# Sequence changes in a minibinder against a Streptomyces DUF4352 domain-containing protein

Target, a DUF4352 domain-containing protein from Streptomyces: MRTHHTAAILATAATLALTACGPADIKTKPDAATPTSATAADAPAASSSAPAAQTATIGSTLTLKGTGDGEQIAVTVKKWVDPAVSKNEYVKPTDGSRYVAAQLELVNTGTAPYDDSPSNGAKVADAEGQQFNSTLTMGITAGPELPSGVKIAPGGKALGYIVFEVPKDSKVALLHFGLNSGFAEQTGQWTIQ

Starting binder: MPTGREILEDLRRYGQSGLDETLFQIVALLEADPDDEDAHEALAELRRQVAEERAYYSRYAGR

Folding the sequences together gives this model.
Amino acid sequence: MRTHHTAAILATAATLALTACGPADIKTKPDAATPTSATAADAPAASSSAPAAQTATIGSTLTLKGTGDGEQIAVTVKKWVDPAVSKNEYVKPTDGSRYVAAQLELVNTGTAPYDDSPSNGAKVADAEGQQFNSTLTMGITAGPELPSGVKIAPGGKALGYIVFEVPKDSKVALLHFGLNSGFAEQTGQWTIQ
Amino acid sequence: MPTGREILEDLRRYGQSGLDETLFQIVALLEADPDDEDAHEALAELRRQVAEERAYYSRYAGR
């Protein structure tokens, strides 16, 4: 597990957002230039983790910053599939559950290469706020899944499904996605219709 | 190609370290012999480890 067990460094180095990060939410919104006023200060008031609920809909793009210098990804949820159907008879939902899936497009709009396991930073929530992490699959009929690891050069992109297992009667309402396997402070949210 | 037992023992000893490849190997064993109990156990163990890992990352994500 050595791969990112360096996680250790991470736990410590991932010091809290003392400031500085919040103002950068302008990447997804054209209004940013303004203020400059760009002070960290106003961001924290907006909320603890996400400014003013950058709530997108399916098909919309949110631009997120990663933990590393120059890491910036434009994230689009292109499709939502409910139910998603497994291609493999051995890797399938447990009884009482179903798969759902989101097709994500990750475009590296930053200056640094991006290396991540995107399924680690993804989760969905039902209408009551219960959250579900992504699940392991061996293919779904809707189309190709994202690889468990992606490497995206500046200007490059990756496209594929992330799959979740939810109870059969759950009404999935939101998808959350964060960079760097969820360690990045910014999280995108997309409403599911 | 490793056996289901070898995969299971590696998972328990070292943890998963190549998710896509490991899953492919387990499924190939099950396709060759659906009654391969070691491969079924390896699949269950891989699923458990992935779920545990994603629960860990979820604590950091999107708060």
């Amino acid at each position: 597990m050595r791969t990112h067990h360096t996680a250790a460094i991470l736990a410590t180095a991932a010091t809290l957002a003392l400031t500085a990060c919040g103002p950068a939410d302008i990447k997804t919104k054209p209004d940013a230039a303004t203020p400059t006023s760009a002070t960290a200060a106003d961001a924290p008031a907006a909320s603890s983790s996400a400014p003013a609920a950058q709530t997108a809909t399916i098909g919309s793009t949110l631009t997120l910053k990663g933990t590393g210098d120059g890491e910036q990804i434009a994230v689009t949820v292109k499709k939502w599939v409910d139910p998603a159907v497994s291609k493999n008879e051995y890797v399938k939902p447990t009884d009482g559950s179903r798969y759902v899936a989101a097709q994500l497009e990750l475009v590296n709009t930053g200056t640094a290469p991006y290396d991540d396991s995107p399924s680690n930073g993804a989760k969905v929530a039902d209408a009551e706020g219960q959250q579900f992490n992504s699940t392991l699959t061996m293919g779904i009929t809707a189309g190709p899944e994202l690889p468990s690891g992606v490497k995206i050069a500046p200007g490059g992109k990756a496209l594929g499904y992330i799959v979740f297992e939810v109870p059969k009667d759950s009404k999935v309402a939101l998808l959350h996605f964060g960079l760097n396997s969820g360690f990045a402070e910014q999280t995108g949210q997309w409403t599911i219709q | 190609m490793p056996t289901g037992r070898e995969i299971l023992e590696d998972l328990r000893r070292y943890g998963q370290s190549g998710l896509d490849e490991t899953l492919f190997q387990i499924v190939a064993l099950l396709e060759a012999d659906p009654d391969d109990e070691d491969a079924h156990e390896a699949l269950a163990e891989l699923r458990r480890q992935v779920a545990e890992e994603r629960a860990y990352y979820s604590r950091y994500a999107g708060r």

All structures and outcomes here are computed predictions, and none comes from measurement.

## 1. L23Y and G62N

Binder L23 packs against target L136 and M138, while G62 grazes target G182. In complex with the target, the variant is predicted to lose much affinity. Y23 adds target T137, N62 has no steady partner, and the binder shifts. The larger ring may displace it.

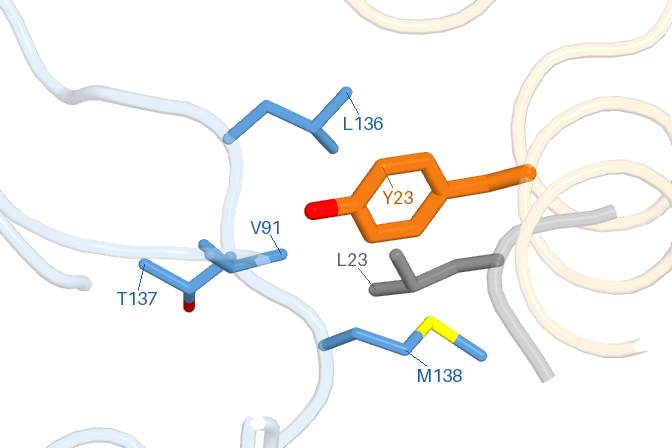
L23Y near target L136, T137 and M138, with the old side chain gray, the new one orange and target residues blue. Here and below, any dashes link polar atoms that lie close in one sampled model; the text goes by what most predictions agree on, which may be fewer bonds.

## 2. R54E and S58V

Binder R54 packs on target N133 and S134 and hydrogen-bonds to S134 and the T135 backbone; S58 skims target K123 and N133. The computed consequence is a large loss. No reliable complex emerges, plausibly because glutamate cannot replace arginine's hydrogen-bond donors.

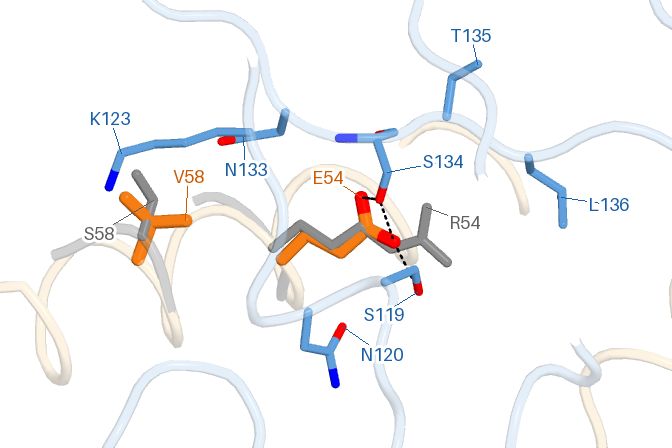
R54E and S58V with target K123, N133, S134 and T135.

## 3. A55V and G62K

Binder A55 and G62 lightly touch target N133 and G182, respectively. The prediction reads as a loss in affinity. The pose shifts, with V55 still grazing N133 and K62 brushing target K123 and Q131. These faint contacts leave the result unexplained.

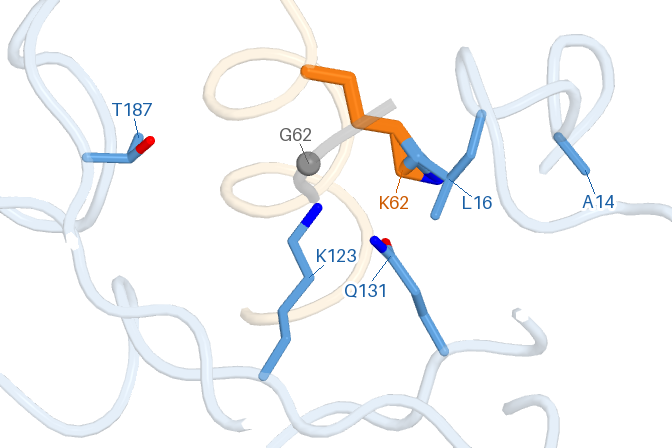
G62K near target K123, Q131 and T187.

## 4. V27S and A55D

Binder V27 rests on target M138, and A55 is at the edge of target N133. Predicted affinity increases, and this variant becomes the parent sequence. Both new residues make only faint contact. Binder L43 replaces L23 and F24 against M138, D20 gains target P147, and R47 hydrogen-bonds to target T135. The benefit may come from this indirect repacking.

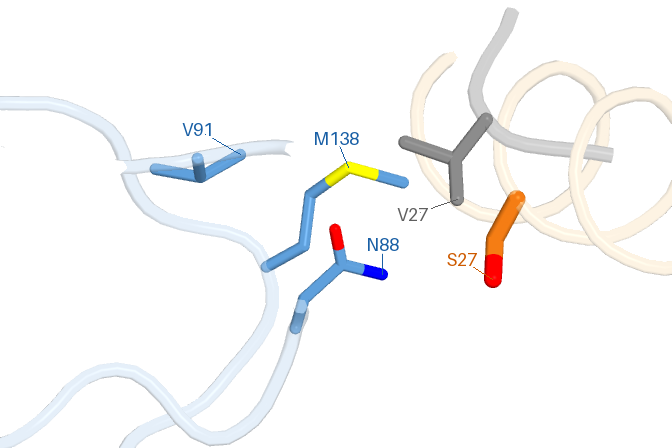
V27S beside target N88, V91 and M138.

## 5. D20E and R47K

Binder D20 packs on target P147 and S148 and hydrogen-bonds to the S148 side chain and backbone. Binder R47 lies against target L136, bonding to its backbone and to Y99 and T135. Carrying both mutations, the binder is greatly impaired in modelled binding. E20 keeps its hydrogen bonds but loses the packing, and K47 loses its bonds. Preserving charge appears insufficient where shape matters.

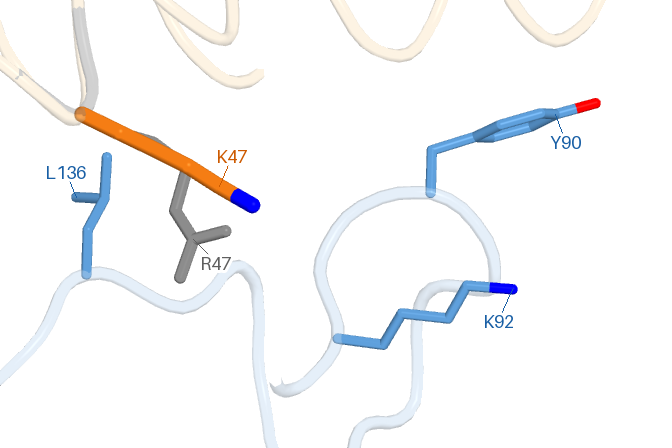
R47K with target Y90, K92 and L136, the old binder superposed on the new pose.

## 6. I26Y and L30F

Binder I26 grazes target M138, and L30 packs on target Y90. The pair is predicted to be strongly affinity-reducing. Both new rings settle on M138, and position 30 leaves Y90. Extra packing on the methionine may be a poor trade for the tyrosine contact.

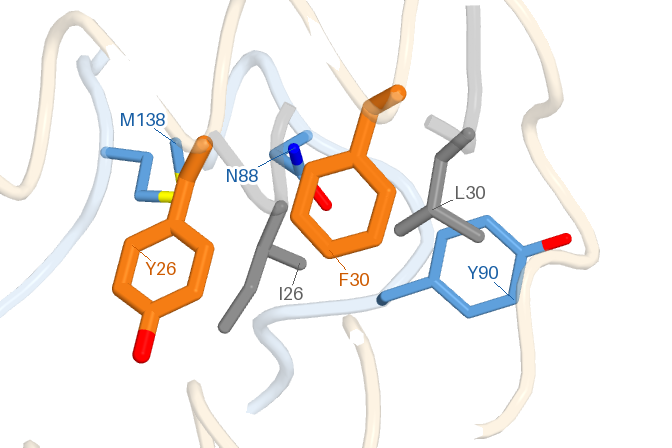
L30F and I26Y with target N88, Y90 and M138.

## 7. L30A and V50Q

Binder L30 and V50 contact target Y90 and L136, respectively. The modelled effect on complex formation is a large loss. The binder has no dependable placement, perhaps because one hydrophobic contact shrinks while the other turns polar.

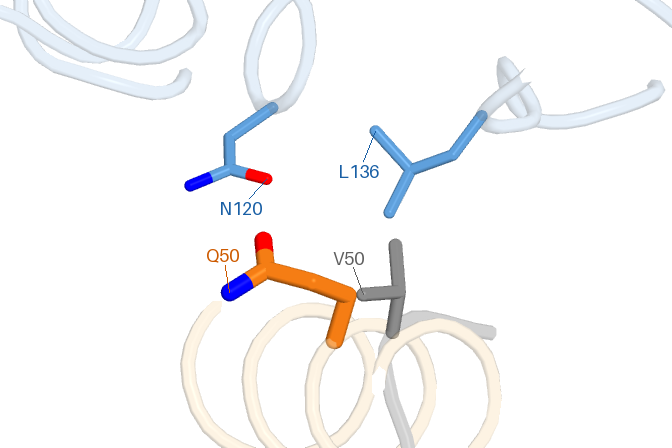
V50Q near target N120 and L136.

## 8. L30R, D55F and Y60Q

Binder L30 sits on target Y90, while D55 and Y60 skim target N133 and F183. The calculation suggests much weaker affinity. No convincing pose forms. Replacing leucine with a charged residue against Y90 is one possible cause, though the three mutations cannot be separated.

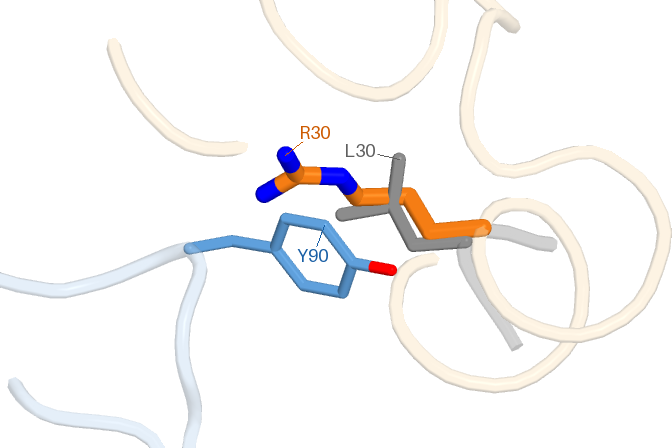
L30R beside target Y90, with the variant overlaid on the parent pose.

## 9. I26V and L46Y

Binder I26 has marginal contact with target M138, and L46 packs against target L136. Predicted affinity decreases sharply. The binding position becomes uncertain. Tyrosine may be too bulky for the cluster of aliphatic side chains around L136.

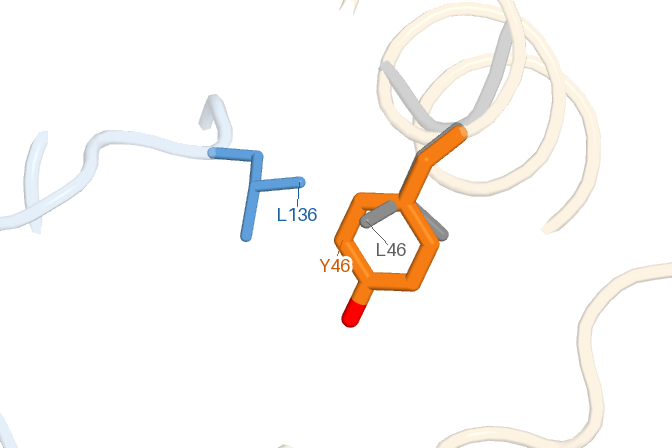
L46Y beside target L136, with the variant overlaid on the parent pose.

## 10. P2I, L19P and H40K

Binder P2 has no steady partner, L19 packs on target L136 and S148, and H40 lies against target Y90. With these mutations, modelled binding improves, and all three enter the parent sequence. Each position keeps its contact pattern, but the pose shifts and binder R47 gains packing on target V91. Proline, often tolerated near a helix start, may help seat the binder, although no mutation is isolated.

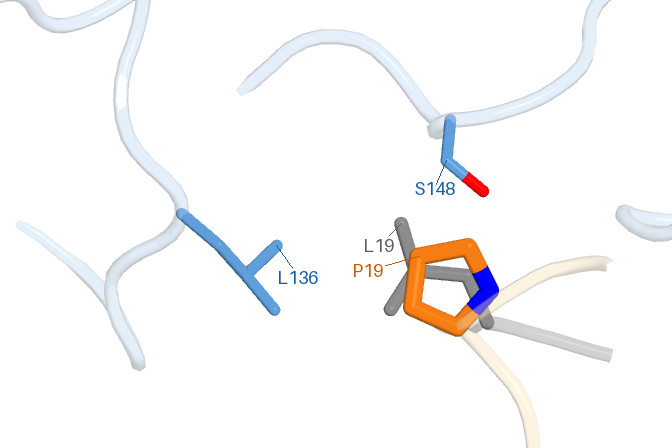
L19P with target L136 and S148, the old binder superposed on the new pose.

## 11. D55E and Y60L

Binder D55 grazes target N133, and Y60 now packs on target F183. The variant is predicted to be affinity-enhancing and becomes the parent sequence. E55 hydrogen-bonds to N133, probably through its longer reach, and L60 contacts target A13 as well as F183. As the pose shifts, binder R63 gains bonds to the target backbone at G182 and A184. Any of these could contribute.

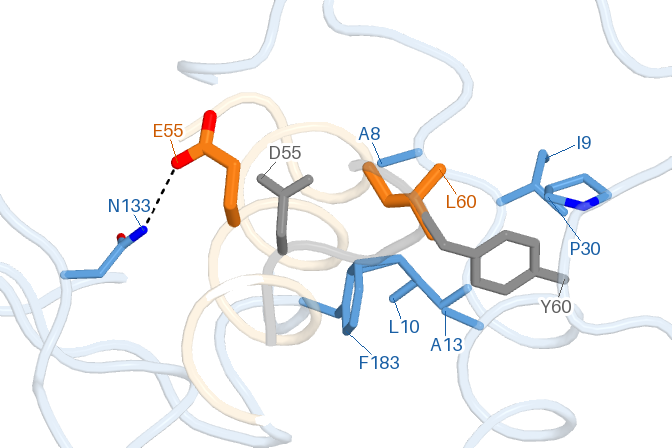
Y60L and D55E with target A13, N133 and F183.

## 12. S17K and G62N

Binder loop residues S17 and G62 have no steady target contacts. The computed result is no real difference, and the parent sequence stays. Despite a shifted pose, K17 remains unengaged and N62 only brushes target K123 and Q131, consistent with peripheral roles.

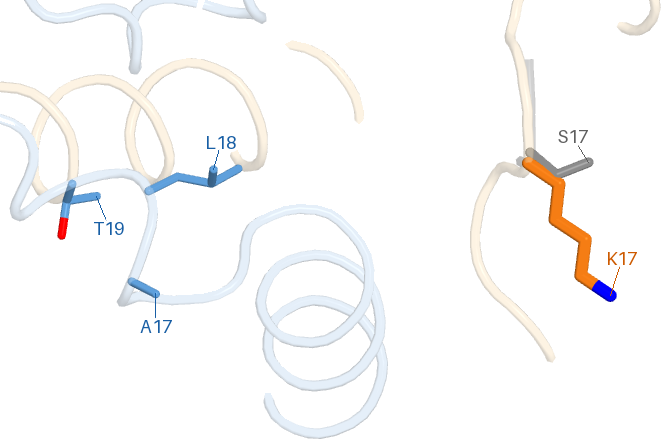
S17K with target A17, L18 and T19.

## 13. S17E and R47K

Binder S17 lacks a steady partner, whereas R47 packs on target V91 and L136 and bonds to Y99, T135 and the L136 backbone. The model points to a loss in affinity. E17 grazes target T12, and K47 retains only the L136 packing. As in trial 5, lysine's single amino group seems unable to reproduce the guanidinium's network.

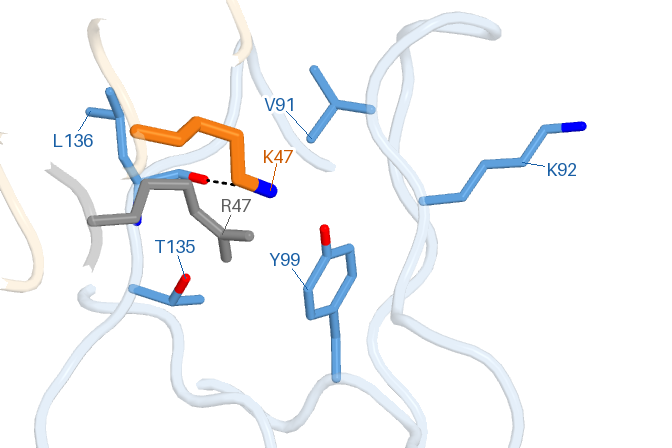
R47K with target V91, Y99, T135 and L136.

## 14. D20N, K40R and R63Q

Binder D20 engages target P147 and S148, and K40 packs on target Y90. Binder R63 packs on target K123 and G182, with hydrogen bonds to K123 and the G182 and A184 backbone. Predicted affinity decreases. N20 keeps S148 but loses P147, R40 keeps Y90, and Q63 merely skims target K123 and Q131. Losing the terminal hydrogen bonds is a plausible cause.

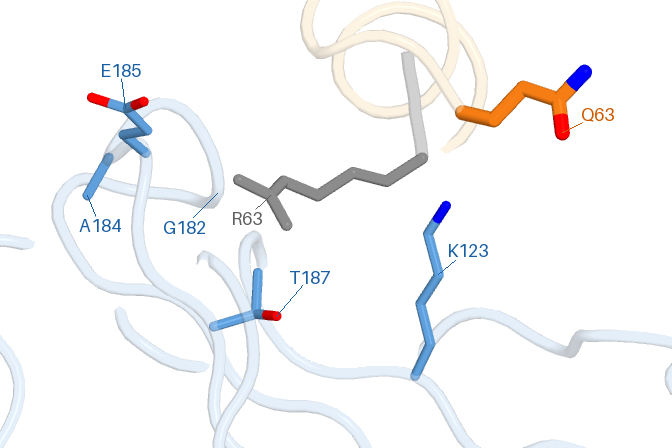
R63Q with target K123, G182 and A184.

## 15. D20L, L46R and R47F

Binder D20 bonds to target S148, L46 packs on target L136, and R47 bonds to target Y99, T135 and L136. Relative to the parent sequence, modelled binding is severely impaired. The binder adopts a different pose, with L20 and R46 disengaged and F47 against target L136, T137 and M138. Removing two polar anchors while putting charge at a hydrophobic contact likely undoes the original fit.

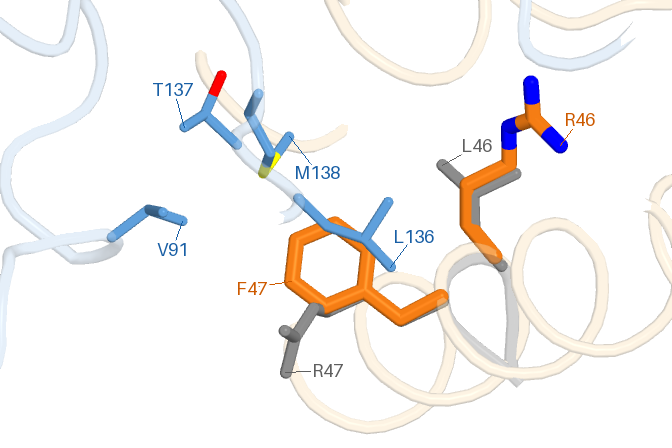
R47F and L46R with target L136, T137 and M138, the old binder superposed on the new pose.

## 16. R13V and D20H

Binder R13 makes no steady target contact, while D20 holds target P147 and S148. This combination is predicted to be strongly affinity-reducing. V13 stays unengaged, and H20 moves to target L136 and the T137 backbone. Binder P19 leaves S148, and K40 and L43 leave target Y90. This suggests that the compact aspartate helps position the whole binder.

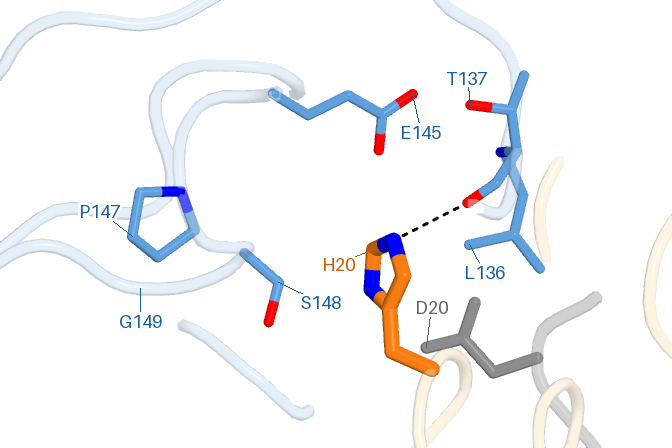
D20H with target L136, T137, P147 and S148.

## 17. S27L and Y57F

Binder S27 skims target M138, and Y57 packs on target N120 and F183. The expected consequence for binding is a loss. F57 keeps both partners, and L27 packs on target N88, Y90, V91 and M138. However, the pose shifts, separating binder D20 from target P147, K40 from Y90 and L43 from M138. Added bulk at position 27 may cost more than it gains, in keeping with trial 4.

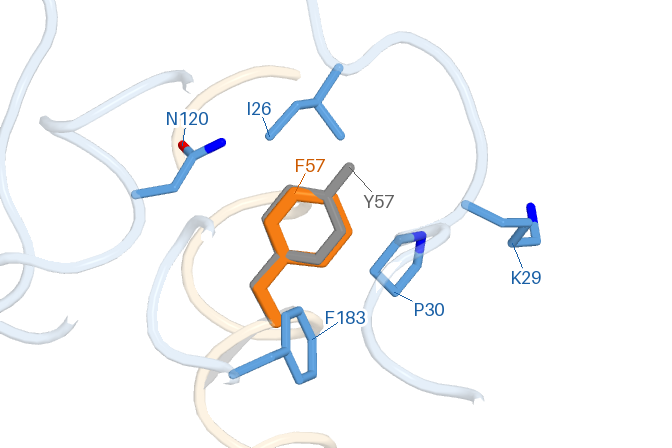
Y57F with target N120 and F183, the old binder superposed on the new pose.

## 18. L23E and L60F

Binder L23 packs on target L136, and L60 contacts target A13 and F183. The prediction indicates a large drop in affinity. No trustworthy complex results. Placing a carboxylate against L136 is probably costly, though F60 may also contribute.

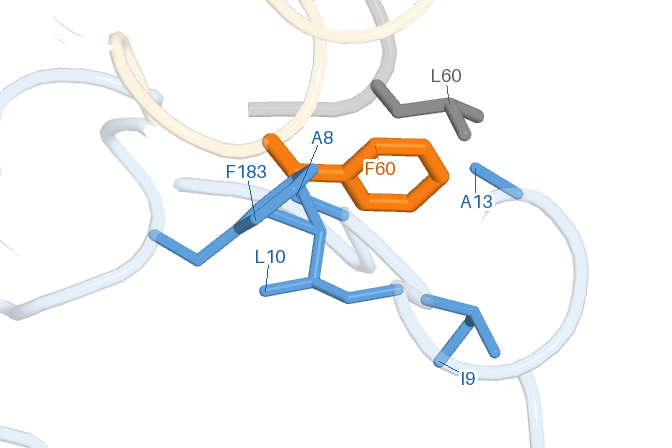
L60F near target A13 and F183, with the variant overlaid on the parent pose.

## Final design and interface requirements

The best design, from trial 11, is: MITGREILEDLRRYGQSGPDETLFQISALLEADPDDEDAKEALAELRRQVAEEREYYSRLAGR

It carries P2I, L19P, V27S, H40K, A55E and Y60L. Its predicted binding is far better than that of the starting binder, and its interface is modelled with confidence.

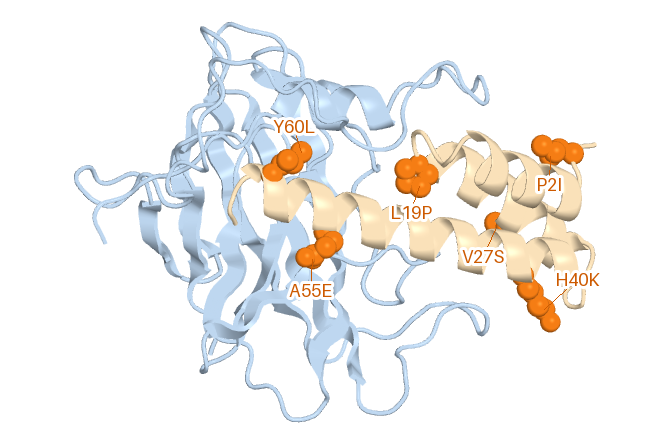
The final complex, with the target pale blue, the binder pale orange and side chains that differ from the start as orange spheres.

The predictions favor aliphatic packing around target L136, supplied by binder P19, L23, L46 and V50. Binder L30, K40 and L43 cover target Y90, with L43 also reaching M138. Binder Y57, L60 and A61 provide a largely hydrophobic surface for target F183.

They also favor polar side chains with specific shapes: binder D20 for target S148, R47 for Y99, T135 and the L136 backbone, and R54 for S134. Binder E55 and S58 bond to target N133 and K123, and R63 to the backbone at G182 and A184.

Because every trial combines mutations, individual preferences remain inferences. The predictions favor keeping position 27 small and avoiding aromatic or charged residues at 23, 30 and 46. They also argue against replacing D20 or R47, even with residues of the same charge.